Substitutions in a nanobody against a DUF1579 domain-containing protein

Target, a DUF1579 domain-containing protein from Planctomycetota: MEVTPCLDCLSAPAGTWTGLRVNPVSGESFPMSVEIDDGGRQFIGTVQTDEITFWRFSGHVVDGADFTADERAEWESALGREVTADLLLIEFEPETKLEGHFIRGTFRACIEDDAMTGIQVDGEYQHEFSLLWQS

Starting nanobody (VHH), numbered sequentially along the chain: QVQLVESGGGLVQAGGSLRLSCAASGSISNVIVSGWYRQAPGKQRELVAAIFLNGRTIYADSVKGRFTISRDNAKNTVYLQMNSLKPGDTAVYYCNLVIARGKELEDYWGQGTQVTVSS

Here is the predicted structure of the unmutated complex.
Amino acid sequence: MEVTPCLDCLSAPAGTWTGLRVNPVSGESFPMSVEIDDGGRQFIGTVQTDEITFWRFSGHVVDGADFTADERAEWESALGREVTADLLLIEFEPETKLEGHFIRGTFRACIEDDAMTGIQVDGEYQHEFSLLWQS
Amino acid sequence: QVQLVESGGGLVQAGGSLRLSCAASGSISNVIVSGWYRQAPGKQRELVAAIFLNGRTIYADSVKGRFTISRDNAKNTVYLQMNSLKPGDTAVYYCNLVIARGKELEDYWGQGTQVTVSS
């Protein structure tokens, strides 16, 4: 019995992405960063959502190849782009506040080249974010 | 360092059009958002339009449908097409770039270009 390596499995890289989170209605923006401690299909890290708010999160890779038509539409709407089979999708949730404001909701993003882009959804509340790899 | 140079401002009659350009030079990398702001005498600087690295755009309500922001990444240039200009659009227009460097964001601003809309 042998374990076959998964050569096509998508996994999130470890590292830090930095940029902005924006309220799409008001245009108000905040500094945001995401640090993934260790890469993989399951991962943990730290998210900063404004100058003073930092949380630990857990997340995972989402396999777009297995999407139903409804799931694909939901993700394409959230990301504002086409979702291809080789697009790295992630979903993560804040778990432990380190400092700052209370936050909640689900973060959905894609990682492509040096960019992590997506949305934070908490019921009717939604912010968009755009981050670039730093290290 | 990054330097921003605006151009394309001037005097125009109400109903006319102008296209502003913002050329960026220097160590251009990691641009998160590019934008245009304006400031009329005695007023605070306000956002006019912004374009993010993923192509998403936002506009002030007062300019929606009349102004269009765009960019040419190969030329490191951001544009603002201003149509159906009104006297209320008279202001100094400033270009802004927000760049990520490590865990920090850096704001860069141009010197501004005057737009004057006569009735």
């Amino acid at each position: 019995m042998e374990v076959t390596p998964c050569l096509d499995c998508l996994s999130a890289p470890a590292g830090t992405w930095t940029g902005l989170r924006v309220n799409p209605v008001s245009g108000e923006s905040f500094p945001m960063s995401v640090e993934i401690d260790d890469g993989g299909r399951q991962f943990i890290g730290t998210v900063q959502t404004d100058e003073i708010t930092f949380w630990r999160f857990s997340g995972h890779v989402v396999d777009g190849a297995d999407f139903t038509a409804d799931e694909r539409a939901e993700w394409e709407s959230a990301l504002g782009r086409e979702v291809t089979a080789d697009l790295l999708l992630i979903e993560f949730e804040p778990e432990t506040k380190l400092e700052g404001h209370f936050i909640r909701g689900t973060f959905r993003a894609c990682i492509e080249d040096d960019a992590m882009t997506g949305i934070q959804v908490d019921g009717e509340y939604q912010h968009e974010f755009s981050l670039l790899w730093q290290s | 360092q990054v330097q921003l140079v605006e151009s394309g401002g001037g005097l125009v009659q109400a109903g006319g059009s102008l296209r502003l350009s913002c050329a960026a030079s220097g160590s251009i990398s990691n641009v998160i958002v590019s934008g245009w702001y304006r400031q009329a005498p005695g007023k605070q600087r306000e956002l006019v339009a912004a374009i993010f690295l993923n192509g998403r755009t936002i506009y002030a309500d007062s300019v929606k449908g009349r102004f269009t922001i765009s960019r040419d990444n190969a030329k490191n240039t951001v544009y603002l097409q201003m149509n159906s200009l009104k006297p209320g659009d008279t202001a100094v227009y400033y270009c802004n770039l927000v760049i990520a460097r490590g865990k920090e964001l850096e704001d860069y601003w141009g010197q501004g270009t005057q737009v004057t809309v006569s009735s």

All structures and binding outcomes described here are computational predictions, and none has been measured.

Round 1. A100L enlarged a CDR3 alanine that touched T18, on a strand of the target. The variant was expected to be a weaker binder than its parent, the starting design. It could not be placed on the target with confidence, so no contacts were available to explain the loss. The starting design remained the parent.

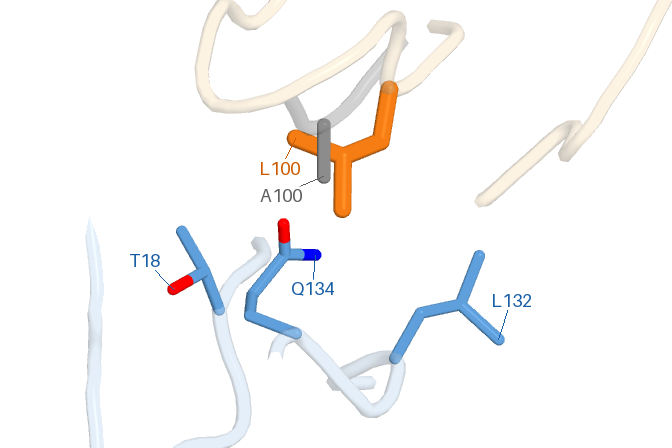
A100L near target residues T18, L132 and Q134, with the old side chain in gray, the new one in orange and the target's residues in blue. Only one of the repeated predictions is pictured each time, with dashes for its possible hydrogen bonds; the text follows the consensus of the predictions, so the two can differ.

Round 2. In CDR1, I32L replaced an isoleucine that lay against target residues G19, L20 and L132. A weaker binder was predicted, and the substitution was dropped. The modelled binding mode was unreliable. Since the two side chains have the same size and similar hydrophobicity, the shape of isoleucine, which branches closer to the backbone, may have mattered between the target's two leucines.

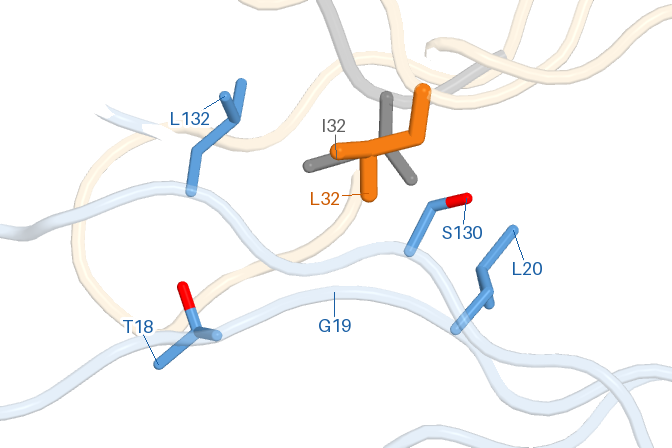
I32L with target residues T18, G19, L20, S130 and L132.

Round 3. A100Y put an aromatic side chain in place of the CDR3 alanine that met target T18. This design was expected to be a much weaker binder than the parent and was set aside. No dependable complex emerged. A large, rigid ring with a polar tip may have been hard to accommodate here, although no contacts could support that inference.

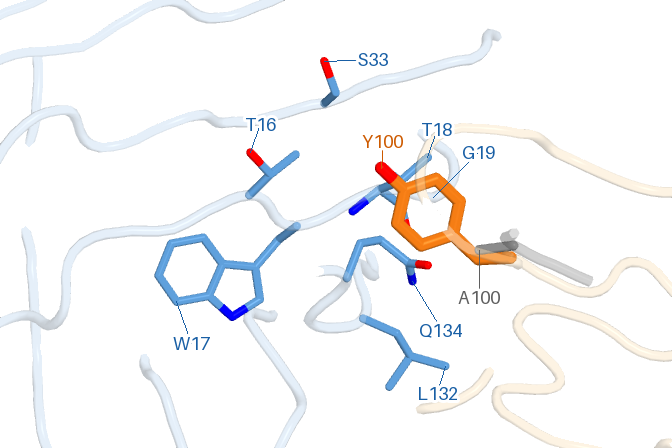
A100Y, laid onto the parent's pose, with target residues T16, W17, T18, G19, S33, L132 and Q134.

Round 4. V33K exchanged a CDR1 valine, in contact with target L20, for a long, positively charged residue. The prediction was for a much stronger binder, and the variant became the parent. K33 still rested on L20, while elsewhere binder I58 gained contact with target V22 and binder V98 with target L20. No salt bridge appeared for the lysine, so charge pairing did not evidently account for the gain. Its hydrocarbon stem can cover a leucine while leaving the amine in water, and the added contacts suggested that the nanobody had settled differently on the target's strands.

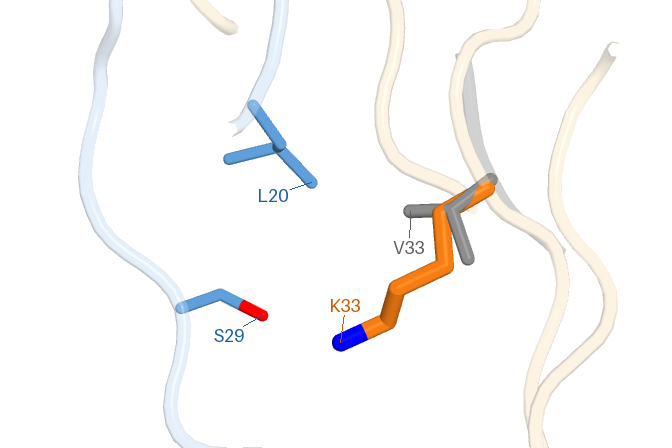
V33K with target residues L20 and S29.

Round 5. L53S shortened a CDR2 leucine that lay across the target strand carrying S130, L131 and L132. The result was expected to be a much weaker binder, leaving the V33K design as the parent. The serine formed a hydrogen bond to target S130 and still touched L132, but the L131 contact disappeared, as did that between binder I58 and target V22. A hydrogen bond that competes with water was probably poor compensation for the leucine's nonpolar surface.

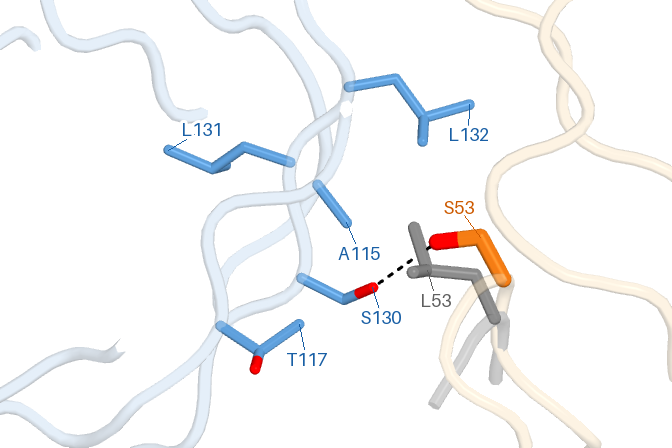
L53S with target residues A115, T117, S130, L131 and L132.

Round 6. A100L was introduced again, now in the parent carrying K33, where the CDR3 alanine still touched target T18. This time a stronger binder was expected, and the V33K+A100L design became the parent. L100 kept the T18 contact and extended to target L132. Binder F52, R56 and K103 gained contacts with target S130, L79 and Q134, respectively. Binder G102 lost its backbone hydrogen bonds to target T18 and Q134, and binder I58 left target V22. The added hydrophobic packing plausibly outweighed those losses. Because the parents in rounds 1 and 6 differed only at position 33, the predicted benefit of leucine depended on V33K, perhaps through the way the nanobody was seated.

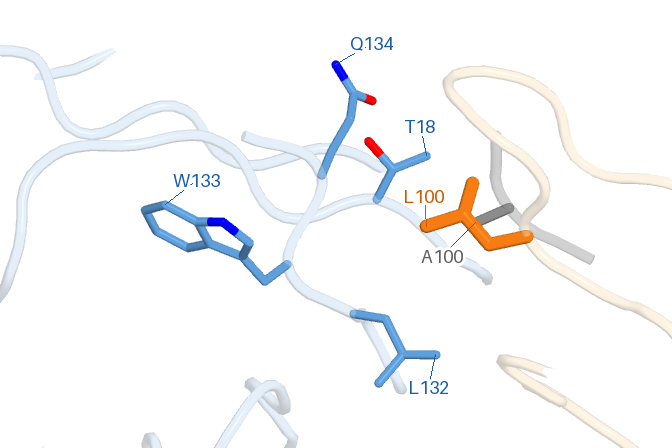
A100L with target residues T18, L132, W133 and Q134.

Round 7. L53F placed a ring at the CDR2 position where leucine now contacted target T117, S130 and L132. Binding was predicted to be much weaker, and the parent was retained. F53 kept those partners and also reached target A115 and L131. However, binder N54 lost target T117, and binder R56 lost both its contact with L79 and its hydrogen bond to the A78 backbone in a target helix. The ring appeared to have widened its own footprint at the expense of the rest of CDR2.

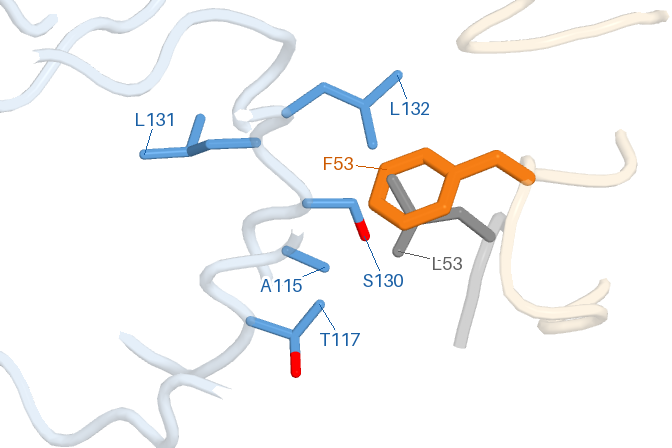
L53F with target residues A115, T117, S130, L131 and L132.

Round 8. L53N substituted a polar amide of roughly similar shape for the leucine touching target T117, S130 and L132. The variant was expected to be a much weaker binder and was not carried forward. Its position on the target was too uncertain for contacts to be assigned. Taken with the serine and phenylalanine results, this suggested that the site required both nonpolar character and a size close to that of leucine.

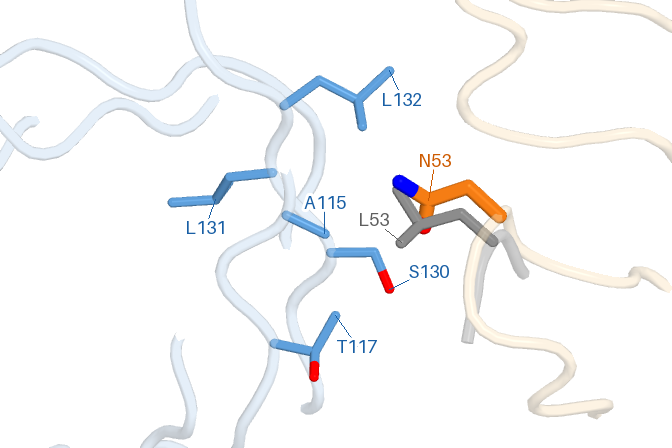
L53N with target residues A115, T117, S130, L131 and L132.

Round 9. I58F altered a CDR2 isoleucine whose partner in the parent was P24, in a target loop. A stronger binder was expected from this change, and V33K+A100L+I58F became the parent. The phenylalanine retained P24 and also covered target S26 and G27. Aromatic rings stack well on proline and can lie close to the backbone at glycine, which probably made a broad, flat side chain a good match for this turn.

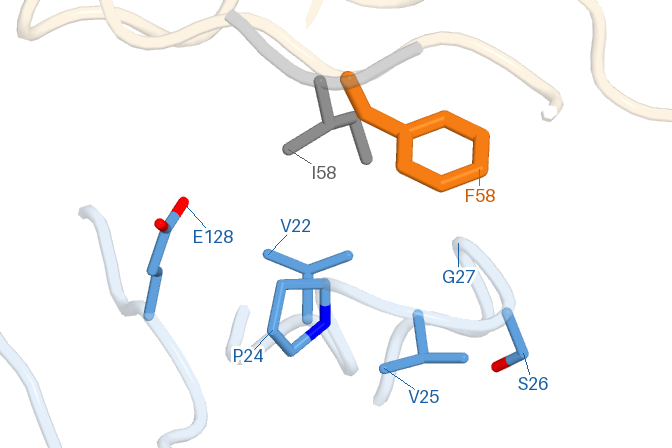
I58F with target residues V22, P24, V25, S26, G27 and E128.

Round 10. N54F replaced the CDR2 asparagine that touched target T117 with a nonpolar aromatic residue. Relative to the parent, it was expected to be a much weaker binder, and it was discarded. F54 contacted target A115, T117 and S130, and binder L100 gained target Q134, but the hydrogen bond from binder R56 to the target A78 backbone was lost. That bond had also broken in round 7. The ring may have disturbed CDR2 while offering no polar interaction in return.

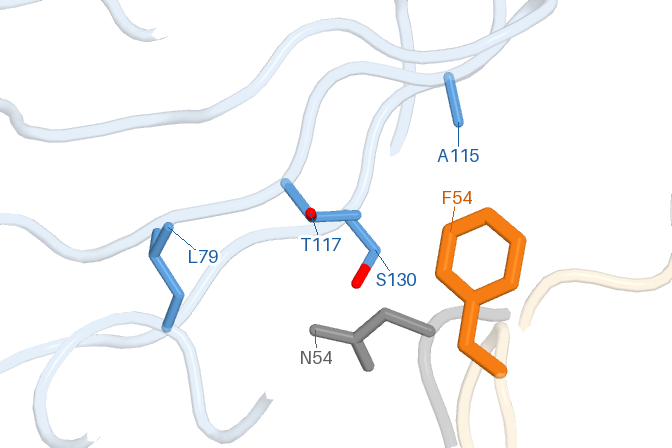
N54F with target residues L79, A115, T117 and S130.

Round 11. In CDR3, L105Y changed a leucine that sat against target T18, G19 and P31. The modelling pointed to a weaker binder, so the parent stood. Y105 preserved those contacts, added target L20 and formed a hydrogen bond to the G19 backbone, while binder N54 gained target S130. In exchange, binder V98 lost target L20 and binder K103 lost target Q134. The larger residue may have displaced its CDR3 neighbors, although this mixture of gains and losses did not clearly explain the outcome.

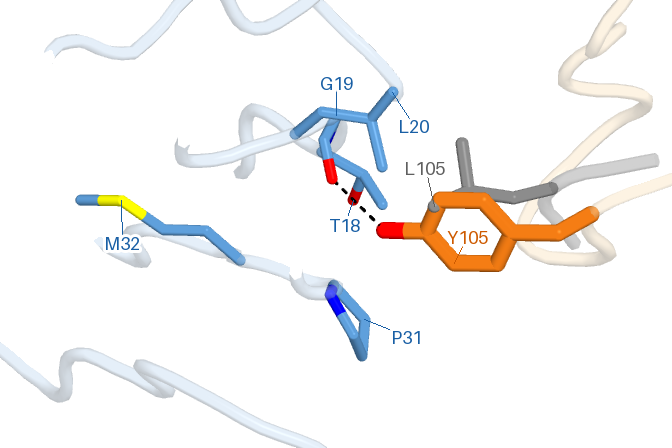
L105Y with target residues T18, G19, L20, P31 and M32.

Round 12. F58T introduced a small, polar side chain where the CDR2 phenylalanine spanned target P24, S26 and G27. The threonine variant was expected to be a much weaker binder, and F58 was kept. T58 reached only P24. Isoleucine had been similarly confined, which supported the inference that coverage of S26 and G27 contributed to the ring's advantage.

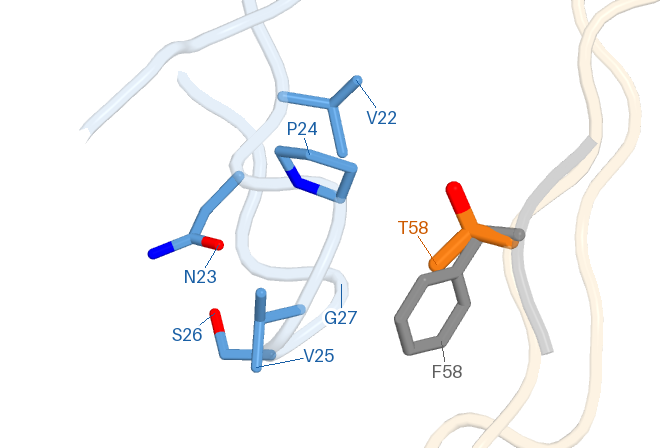
F58T with target residues V22, N23, P24, V25, S26 and G27.

Round 13. L53M exchanged the CDR2 leucine, which touched target S130 and L132 in this parent, for an unbranched hydrophobic residue. A weaker binder was expected, and the parent did not change. M53 held both contacts and added target L131, so the contacts alone did not account for the decline. Methionine's flexibility may have made it costlier to fix in place. The predicted penalty was smaller than those of serine, asparagine and phenylalanine on earlier parents, consistent with a preference for a medium-sized aliphatic residue.

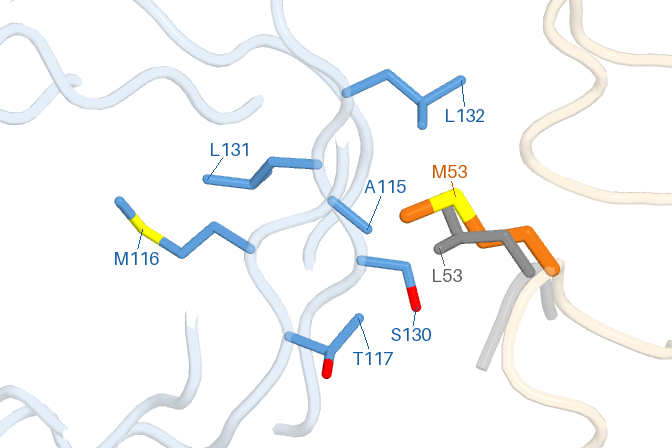
L53M with target residues A115, M116, T117, S130, L131 and L132.

Round 14. F58A reduced the CDR2 side chain lying over target P24, S26 and G27 to a methyl group. This was expected to give a much weaker binder, and the substitution was rejected. The prediction yielded no trustworthy arrangement of the complex. Because alanine is nonpolar, the result suggested that the loss with threonine had been at least partly a matter of size.

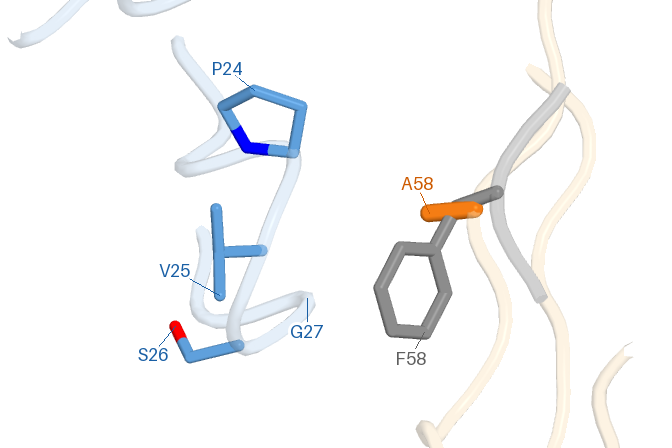
F58A with target residues P24, V25, S26 and G27.

Round 15. N54Y placed tyrosine at the CDR2 position where asparagine met target T117. The variant was expected to be about as strong a binder as the parent, which was retained. Y54 touched target A115 and T117 and formed hydrogen bonds with both the side chain and the backbone of target E112. Tyrosine differs from phenylalanine only by a hydroxyl, so comparison with round 10 indicated that bulk alone was not the obstacle. Polar anchoring probably offset the cost of the ring, without a net benefit.

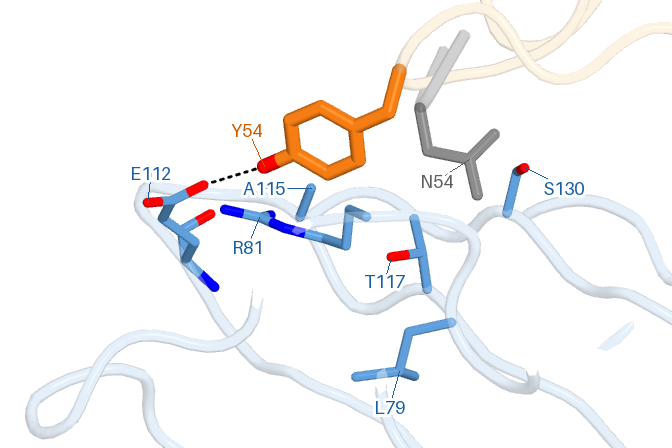
N54Y with target residues L79, R81, E112, A115, T117 and S130.

The best design overall was V33K+A100L+I58F, combining the substitutions from rounds 4, 6 and 9. It was expected to be a much stronger binder than the starting design, and its interface was predicted with confidence.

Final nanobody: QVQLVESGGGLVQAGGSLRLSCAASGSISNVIKSGWYRQAPGKQRELVAAIFLNGRTFYADSVKGRFTISRDNAKNTVYLQMNSLKPGDTAVYYCNLVILRGKELEDYWGQGTQVTVSS

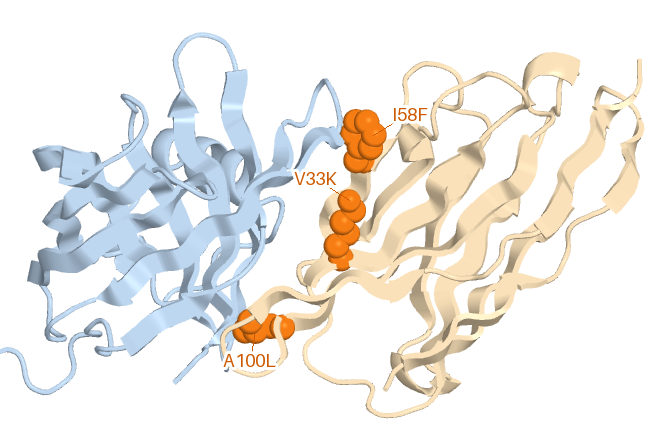
The whole final complex, with the target in pale blue, the binder in pale orange and the side chains that differ from the start as orange spheres.

Against this target, the predictions favored nonpolar packing of well-matched size over the strands carrying T18, L20, V22 and L132, together with an aromatic cover for the turn from P24 to G27. On the binder, that meant isoleucine at 32, lysine at 33, leucine at 53 and 105, and phenylalanine at 58. Leucine at 100 was favored only once K33 was present. Position 54 accepted asparagine or tyrosine, both capable of hydrogen bonding. Binder F52 on target V22 also formed part of the modelled interface, as did binder R56, with its salt bridge to target E128 and hydrogen bond to the A78 backbone, but neither was varied.

The predictions disfavored polar, aromatic or more flexible replacements at binder position 53, small residues at 58, phenylalanine at 54 and tyrosine at 105. Leucine at 32 and tyrosine at 100 were also disfavored, though they were tried only in the starting design. Extra contacts or a new hydrogen bond were not enough to improve predicted binding, and several enlargements that supplied them also cost neighboring binder residues their hold on the target.